# Substitutions in a minibinder against a winged helix-turn-helix protein

A phenylalanine, contacted by two binder helices, was the most distinctive residue of this helical site on a winged helix-turn-helix domain-containing protein from Micromonosporaceae. All structures and outcomes came from computation, not experiment.

Target: MADDLREQIKAGKLKPGDKLPSKRELREIYGTSAQPVDAALFMLRTEGYVEGRQGKGTFVTDKRPY

Starting minibinder, 94 residues: SLRDDLTEAFQRIYRKNFGLEGTGIPIPPAAAAGIAESAKKIIPIVRAGSPDASRQRFDIMMSAARKARMTEEEKDKLSDAFVDFTSLAKRILQ

A model of the two together, with the target as the first chain:
């Protein structure tokens, strides 16, 4: 999951400012339980690929990591 | 010490993310222990910069959440806190 989403961002399929599917939607898309989704989103956030916006979801950041 | 500095910084981040800032409510003892342990463990992870660093940070967070018996809502707040803490640790340790 994290690798797939990371590659989509790097390839430009998910662009800066794009909203990621919700945690529920990600579970359905990848056919998985909650913890793999939590792990993937956490890793992408700490790697600088996405950012959380409270109450609004998770969004793709620009390409510059922190 | 560096470890103590990071522990204090994480405590501030925890208070902010859990809504304790300015309330006088202390960090729960189990969470405080998890913060100290996390600050200790994150130093070598950030310094090593291994390909597994992101997974290692997630595992540390989940261990702390498990020890503190956090609800799903609390885990979400802890996740936000750990993202902020990771950013800070990288800035200090680079």
């Amino acid at each position: 999951m994290a690798d797939d989403l990371r590659e989509q961002i790097k390839a430009g399929k998910l662009k800066p400012g794009d909203k990621l599917p919700s945690k529920r939607e990600l579970r359905e898309i990848y056919g998985t339980s909650a913890q793999p989704v939590d792990a993937a989103l956490f890793m992408l956030r700490t790697e600088g690929y996405v950012e959380g916006r409270q109450g609004k979801g998770t969004f793709v950041t620009d390409k510059r990591p922190y | 010490s560096l470890r103590d500095d990071l522990t204090e910084a994480f405590q501030r981040i925890y208070r902010k993310n859990f809504g304790l800032e300015g309330t006088g409510i202390p960090i729960p003892p189990a969470a405080a222990a998890g913060i100290a342990e996390s600050a200790k463990k994150i130093i070598p992870i950030v310094r090593a910069g291994s390909p597994d660093a992101s997974r290692q940070r997630f595992d540390i967070m989940m261990s702390a959440a498990r020890k503190a018996r956090m609800t799903e809502e609390e885990k979400d707040k802890l996740s936000d806190a750990f993202v902020d803490f990771t950013s800070l640790a990288k800035r200090i340790l680079q």

Binder helices 3 and 4 met around that phenylalanine, target F42, and reached the target's charged K23, D38, R45 and E47. Each round made substitutions in the running best, initially the starting binder.

## Round 1: A32→L + R57→L

The A32→L + R57→L variant was predicted to bind far more tightly than the start and became the running best. On helix 3, L57 kept the arginine's packing on target F42 but lost its hydrogen bond to T46. Leucine may suit the nonpolar ring better, although L32, away from the interface on helix 2, could also have contributed.

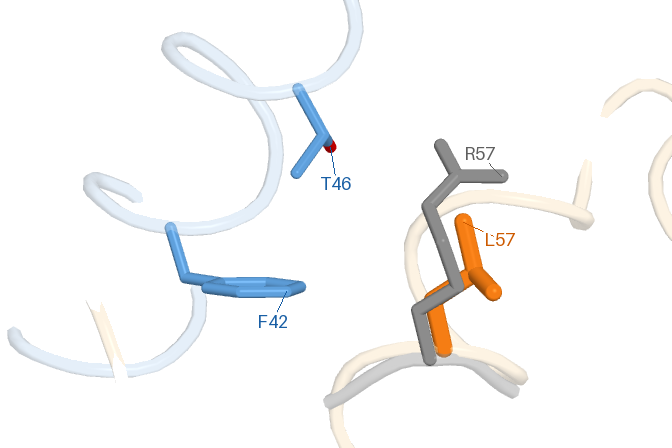
R57→L beside target F42 and T46, with the old side chain gray, the new one orange and target residues blue. Only one of the repeated predictions is pictured each time, with dashes for its possible hydrogen bonds; the text counts only contacts that most of the models share.

## Round 2: S54→N + D80→A

The binder bearing S54→N + D80→A engaged the target far less tightly in the model. S54 on helix 3 had packed against target M43 and E47, hydrogen-bonding to the latter, while D80 on helix 4 had formed a salt bridge with R45. The variant could not be placed reliably, and neither substitution could be singled out.

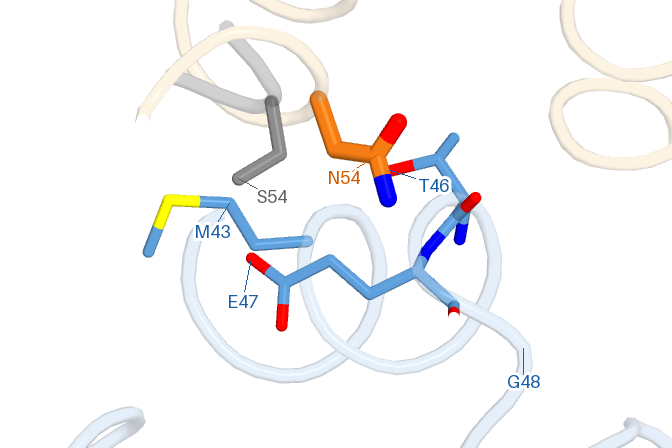
S54→N overlaid on the earlier pose, near target M43, T46 and E47.

## Round 3: M61→W + S79→W

With M61→W + S79→W, the predicted complex was much less stable. M61 on helix 3 had rested on target F42, and S79 on helix 4 had grazed F42 and R45. Two bulky indoles may have overcrowded this area, but the binding geometry was uncertain.

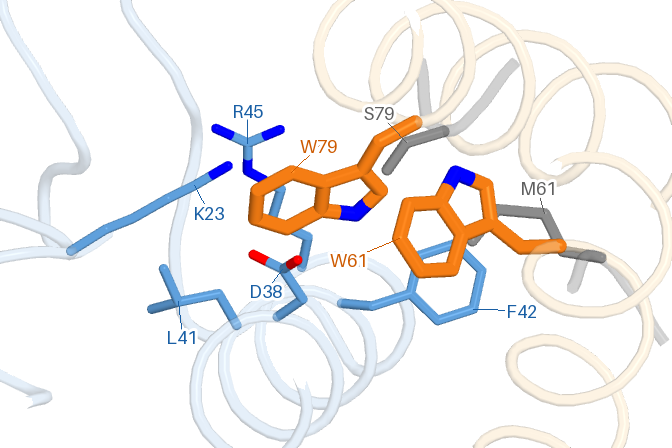
M61→W + S79→W near target D38, F42 and R45.

## Round 4: M61→L

M61→L was expected to bind about as tightly as the running best and was not kept. Leucine packed on target F42 as methionine had, suggesting that either nonpolar side chain could cover the ring.

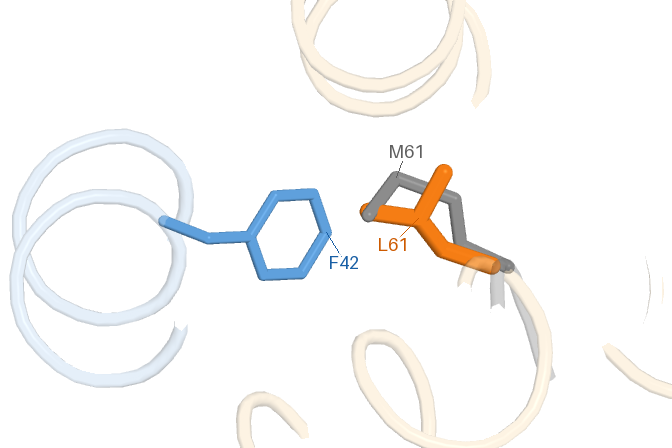
M61→L beside target F42.

## Round 5: S54→K + D80→M

S54→K + D80→M gave much weaker predicted engagement. The pair removed the serine bonded to target E47 and the aspartate paired with R45, and no dependable pose emerged. Lysine could in principle pair with E47, but may have been too long for the serine's place.

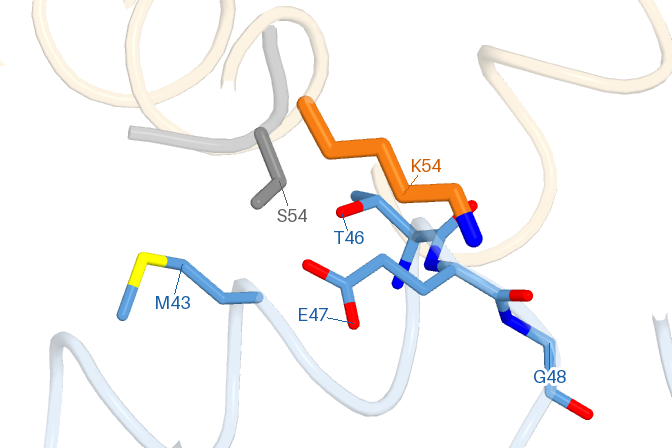
S54→K overlaid on the earlier pose, near target M43, T46 and E47.

## Round 6: S79→N + K90→D

S79→N + K90→D greatly destabilized the modelled complex. K90 on helix 4 had hydrogen-bonded to the backbone of target T46, a bond aspartate could not donate. Asparagine also added bulk near F42 and R45, and without a trustworthy structure the two effects remained unresolved.

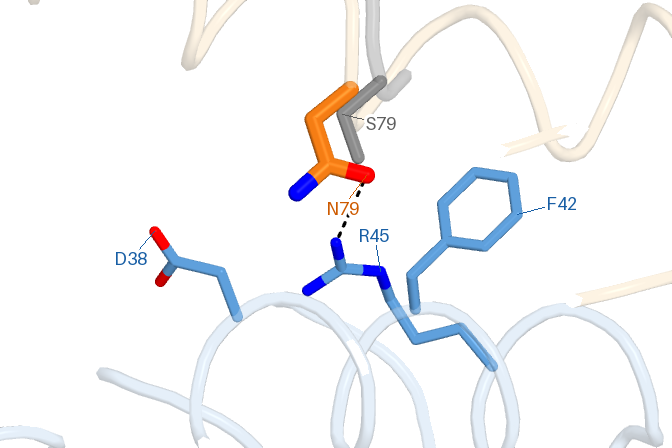
S79→N near target D38, F42 and R45.

## Round 7: D80→N

Predicted affinity was essentially unchanged by D80→N, which was not retained. A hydrogen bond to target R45 replaced the salt bridge, so a neutral polar partner appeared sufficient.

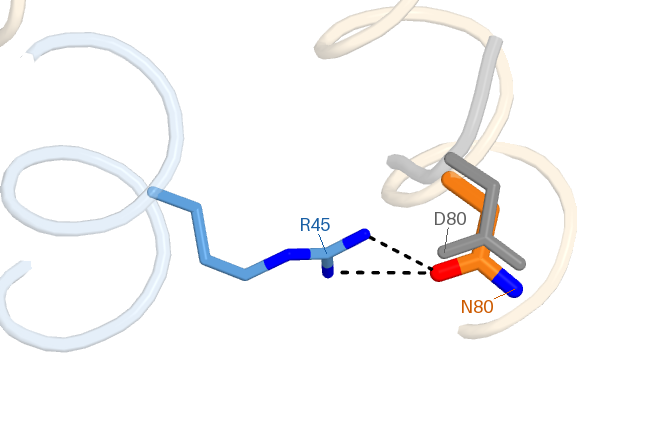
D80→N beside target R45.

## Round 8: F58→L + M61→V

The binder carrying F58→L + M61→V was computed to hold the target far more weakly. F58 on helix 3 had spanned target D38, A39 and F42, with M61 also on F42. Shrinking both probably left this patch poorly covered, although the variant's position was unresolved.

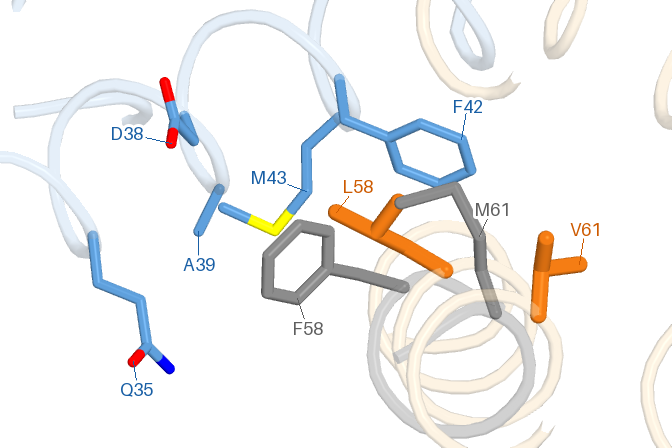
F58→L + M61→V overlaid on the earlier pose, near target D38, A39 and F42.

## Round 9: M62→D

M62→D made the predicted complex more stable and was carried forward. M62 on helix 3 had no persistent target contact, whereas aspartate brushed target Q35, and binder V83 gained packing on T46. A polar residue may suit this edge, but these small changes did not clearly explain the gain.

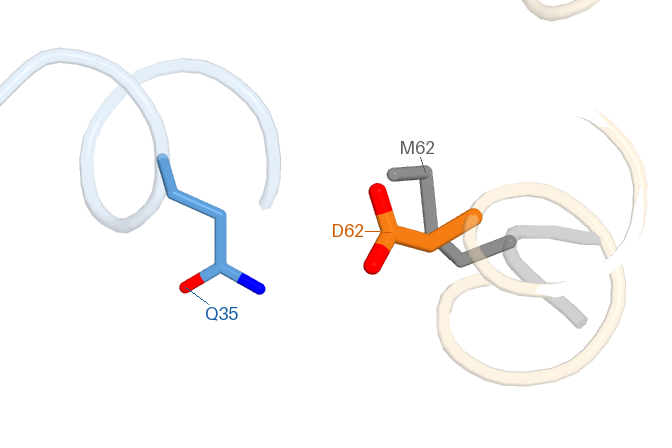
M62→D near target Q35.

## Round 10: S79→M

The S79→M variant was expected to bind more weakly than the running best. Methionine packed on target D38 and F42, while binder T86 replaced V83 against T46. The extra bulk may have shifted helix 4 unfavorably.

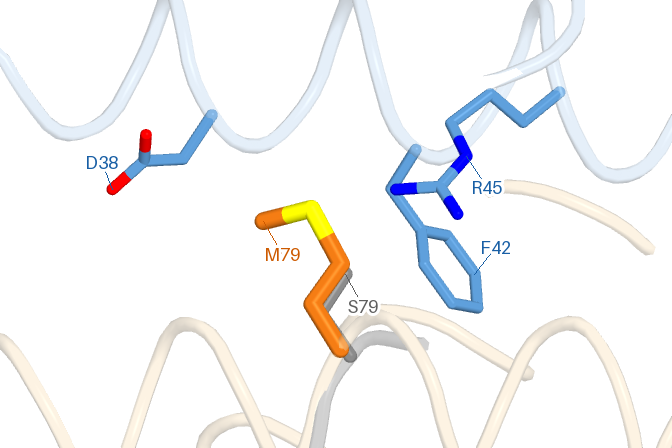
S79→M near target D38, F42 and R45.

## Round 11: I60→V

The binder bearing I60→V engaged the target about as tightly in the model and was set aside. Neither side chain at this helix 3 position steadily contacted the target. Binder V83 lost its packing on target T46 at no evident cost.

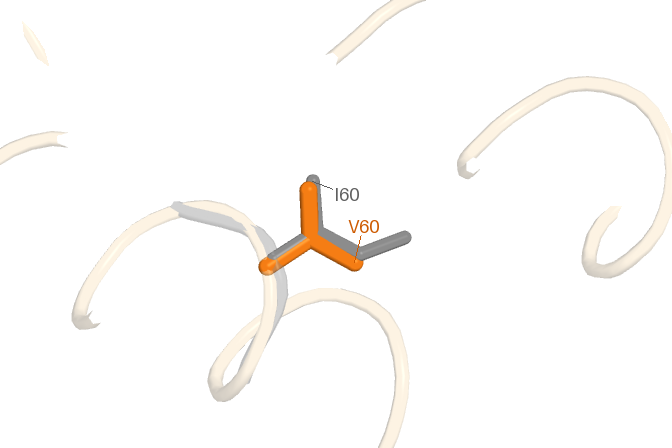
I60→V, with no target residue close enough to draw.

## Round 12: E72→D + K75→R

With E72→D + K75→R, computed stability stayed about the same, and neither was kept. Both substitutions preserved charge on helix 4. The shorter D72 no longer sat near the like-charged target D38, while R75, like the lysine, only skimmed it.

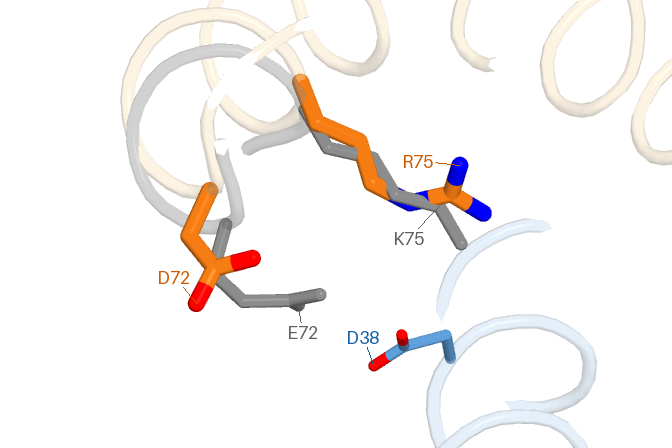
E72→D + K75→R near target D38.

## Round 13: S79→L

S79→L was predicted to weaken binding. Leucine packed on target F42 and binder T86 gained packing on T46, but M61 lost its contact with F42. As with methionine, a larger residue here seemed to disturb neighboring contacts.

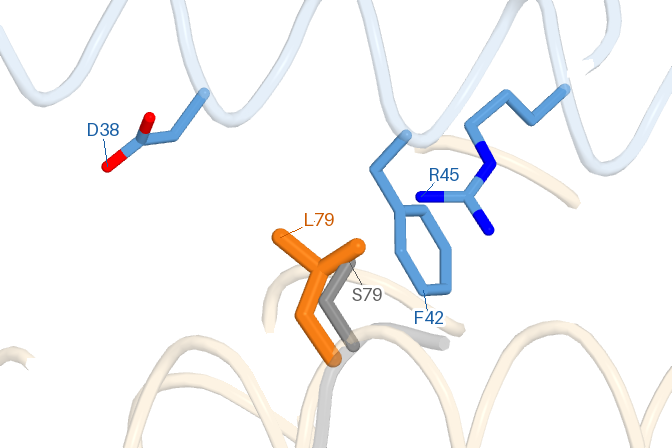
S79→L near target D38, F42 and R45.

## Round 14: K90→E

The binder bearing K90→E gripped the target far less tightly in the model. The hydrogen bond to the target T46 backbone gave way to a glancing contact, and binder V83 also left T46. Glutamate cannot donate to a backbone carbonyl and may have been repelled by target E47, reasoning that also fits the aspartate in round 6.

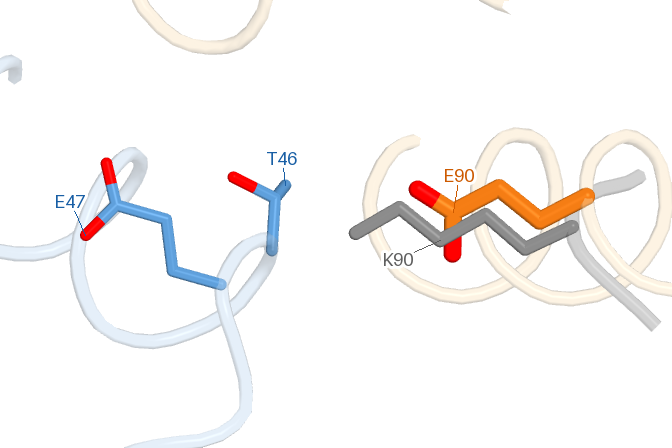
K90→E near target T46 and E47.

## Round 15: R55→Y + L57→Y

R55→Y + L57→Y yielded a much less stable predicted complex. On helix 3, R55 had packed on target M43 and L57 on F42. Two rigid rings may have fitted poorly, but no reliable arrangement was found to show this.

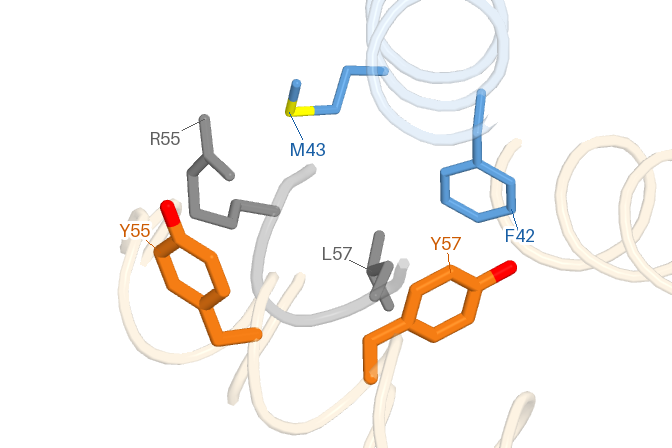
R55→Y + L57→Y overlaid on the earlier pose, near target F42 and M43.

## Round 16: M61→Y + T86→I

The M61→Y + T86→I variant was expected to bind more tightly and became the running best. Tyrosine kept the packing on target F42. On helix 4, T86 had only grazed target T46, whereas isoleucine packed on both F42 and T46. Binder L57 left F42 and V83 left T46. Aromatic contact and added nonpolar surface plausibly outweighed those losses, though neither substitution was tested alone.

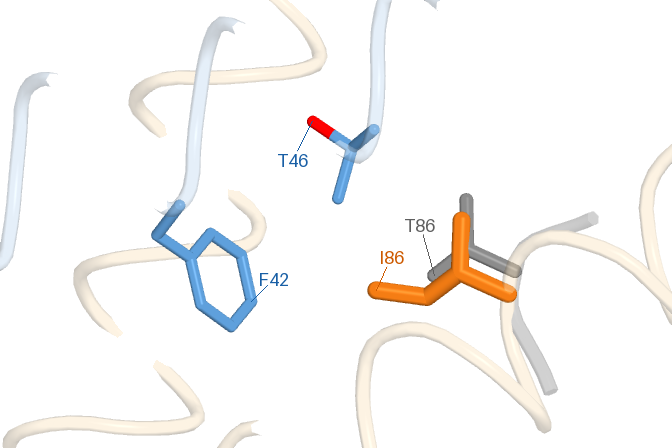
T86→I beside target F42 and T46.

## Round 17: E37→D + R66→K

E37→D + R66→K left predicted engagement about level and was not adopted. Position 37 on helix 2 remained away from the target, and K66 on helix 3 brushed target Q35 as arginine had. Both were conservative, peripheral changes.

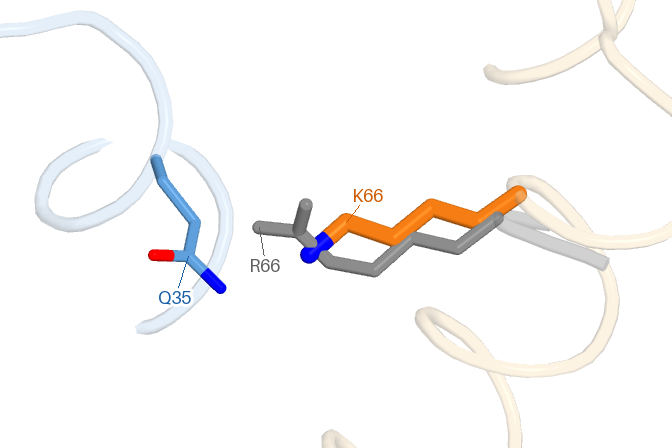
R66→K near target Q35.

## Round 18: Y61→W + D80→A

With Y61→W + D80→A, the modelled complex was less stable. Tryptophan reached target D38 as well as F42, and binder K75 gained a salt bridge with D38. However, alanine abandoned target R45, binder V83 left F42, and I86 left T46. The lost polar contact, crowding by the indole, or both could have been responsible.

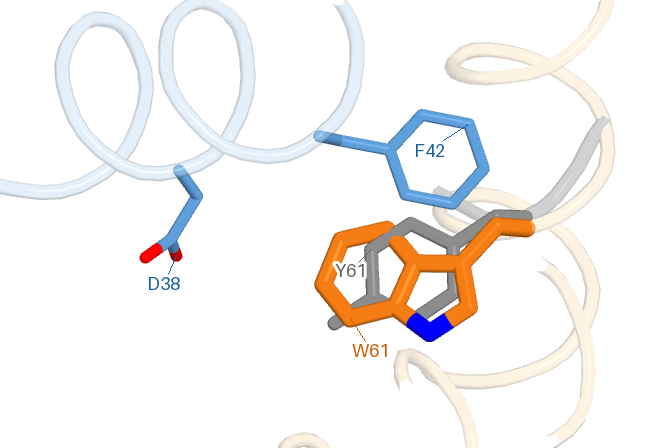
Y61→W near target D38 and F42.

## Final design

The best design came from round 16 and carried A32→L + R57→L + M61→Y + M62→D + T86→I. It had a confidently modelled interface and was predicted to bind far more tightly than the start.

Final binder: SLRDDLTEAFQRIYRKNFGLEGTGIPIPPAALAGIAESAKKIIPIVRAGSPDASRQLFDIYDSAARKARMTEEEKDKLSDAFVDFISLAKRILQ

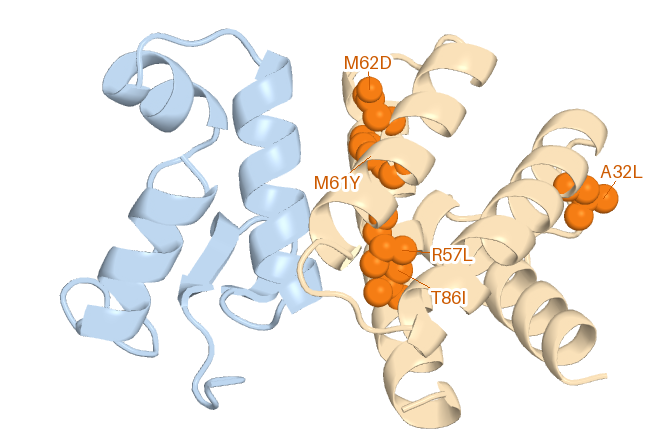
The final complex, with the target pale blue, the binder pale orange and side chains that differ from the start as orange spheres.

## What the target wants from a binder

The predictions favored aromatic and aliphatic cover for target F42, supplied by binder F58, Y61, F82, V83 and I86. Leucine at 57 and aspartate at 62 accompanied gains, although neither packed on the target in the final model.

Around this core, they favored a hydrogen-bond donor, K90, at the target T46 backbone, and aspartate or asparagine at binder position 80 facing R45. Binder S54 against target M43 and E47, R55 against M43, and D76 paired with K23 completed the interface, though none was tested alone.

The predictions disfavored an acidic residue at 90, enlarging S79, shrinking 58 and 61 together, and paired tyrosines at 55 and 57. Replacing S54 and D80 together also fared poorly, while conservative substitutions at the periphery made little difference.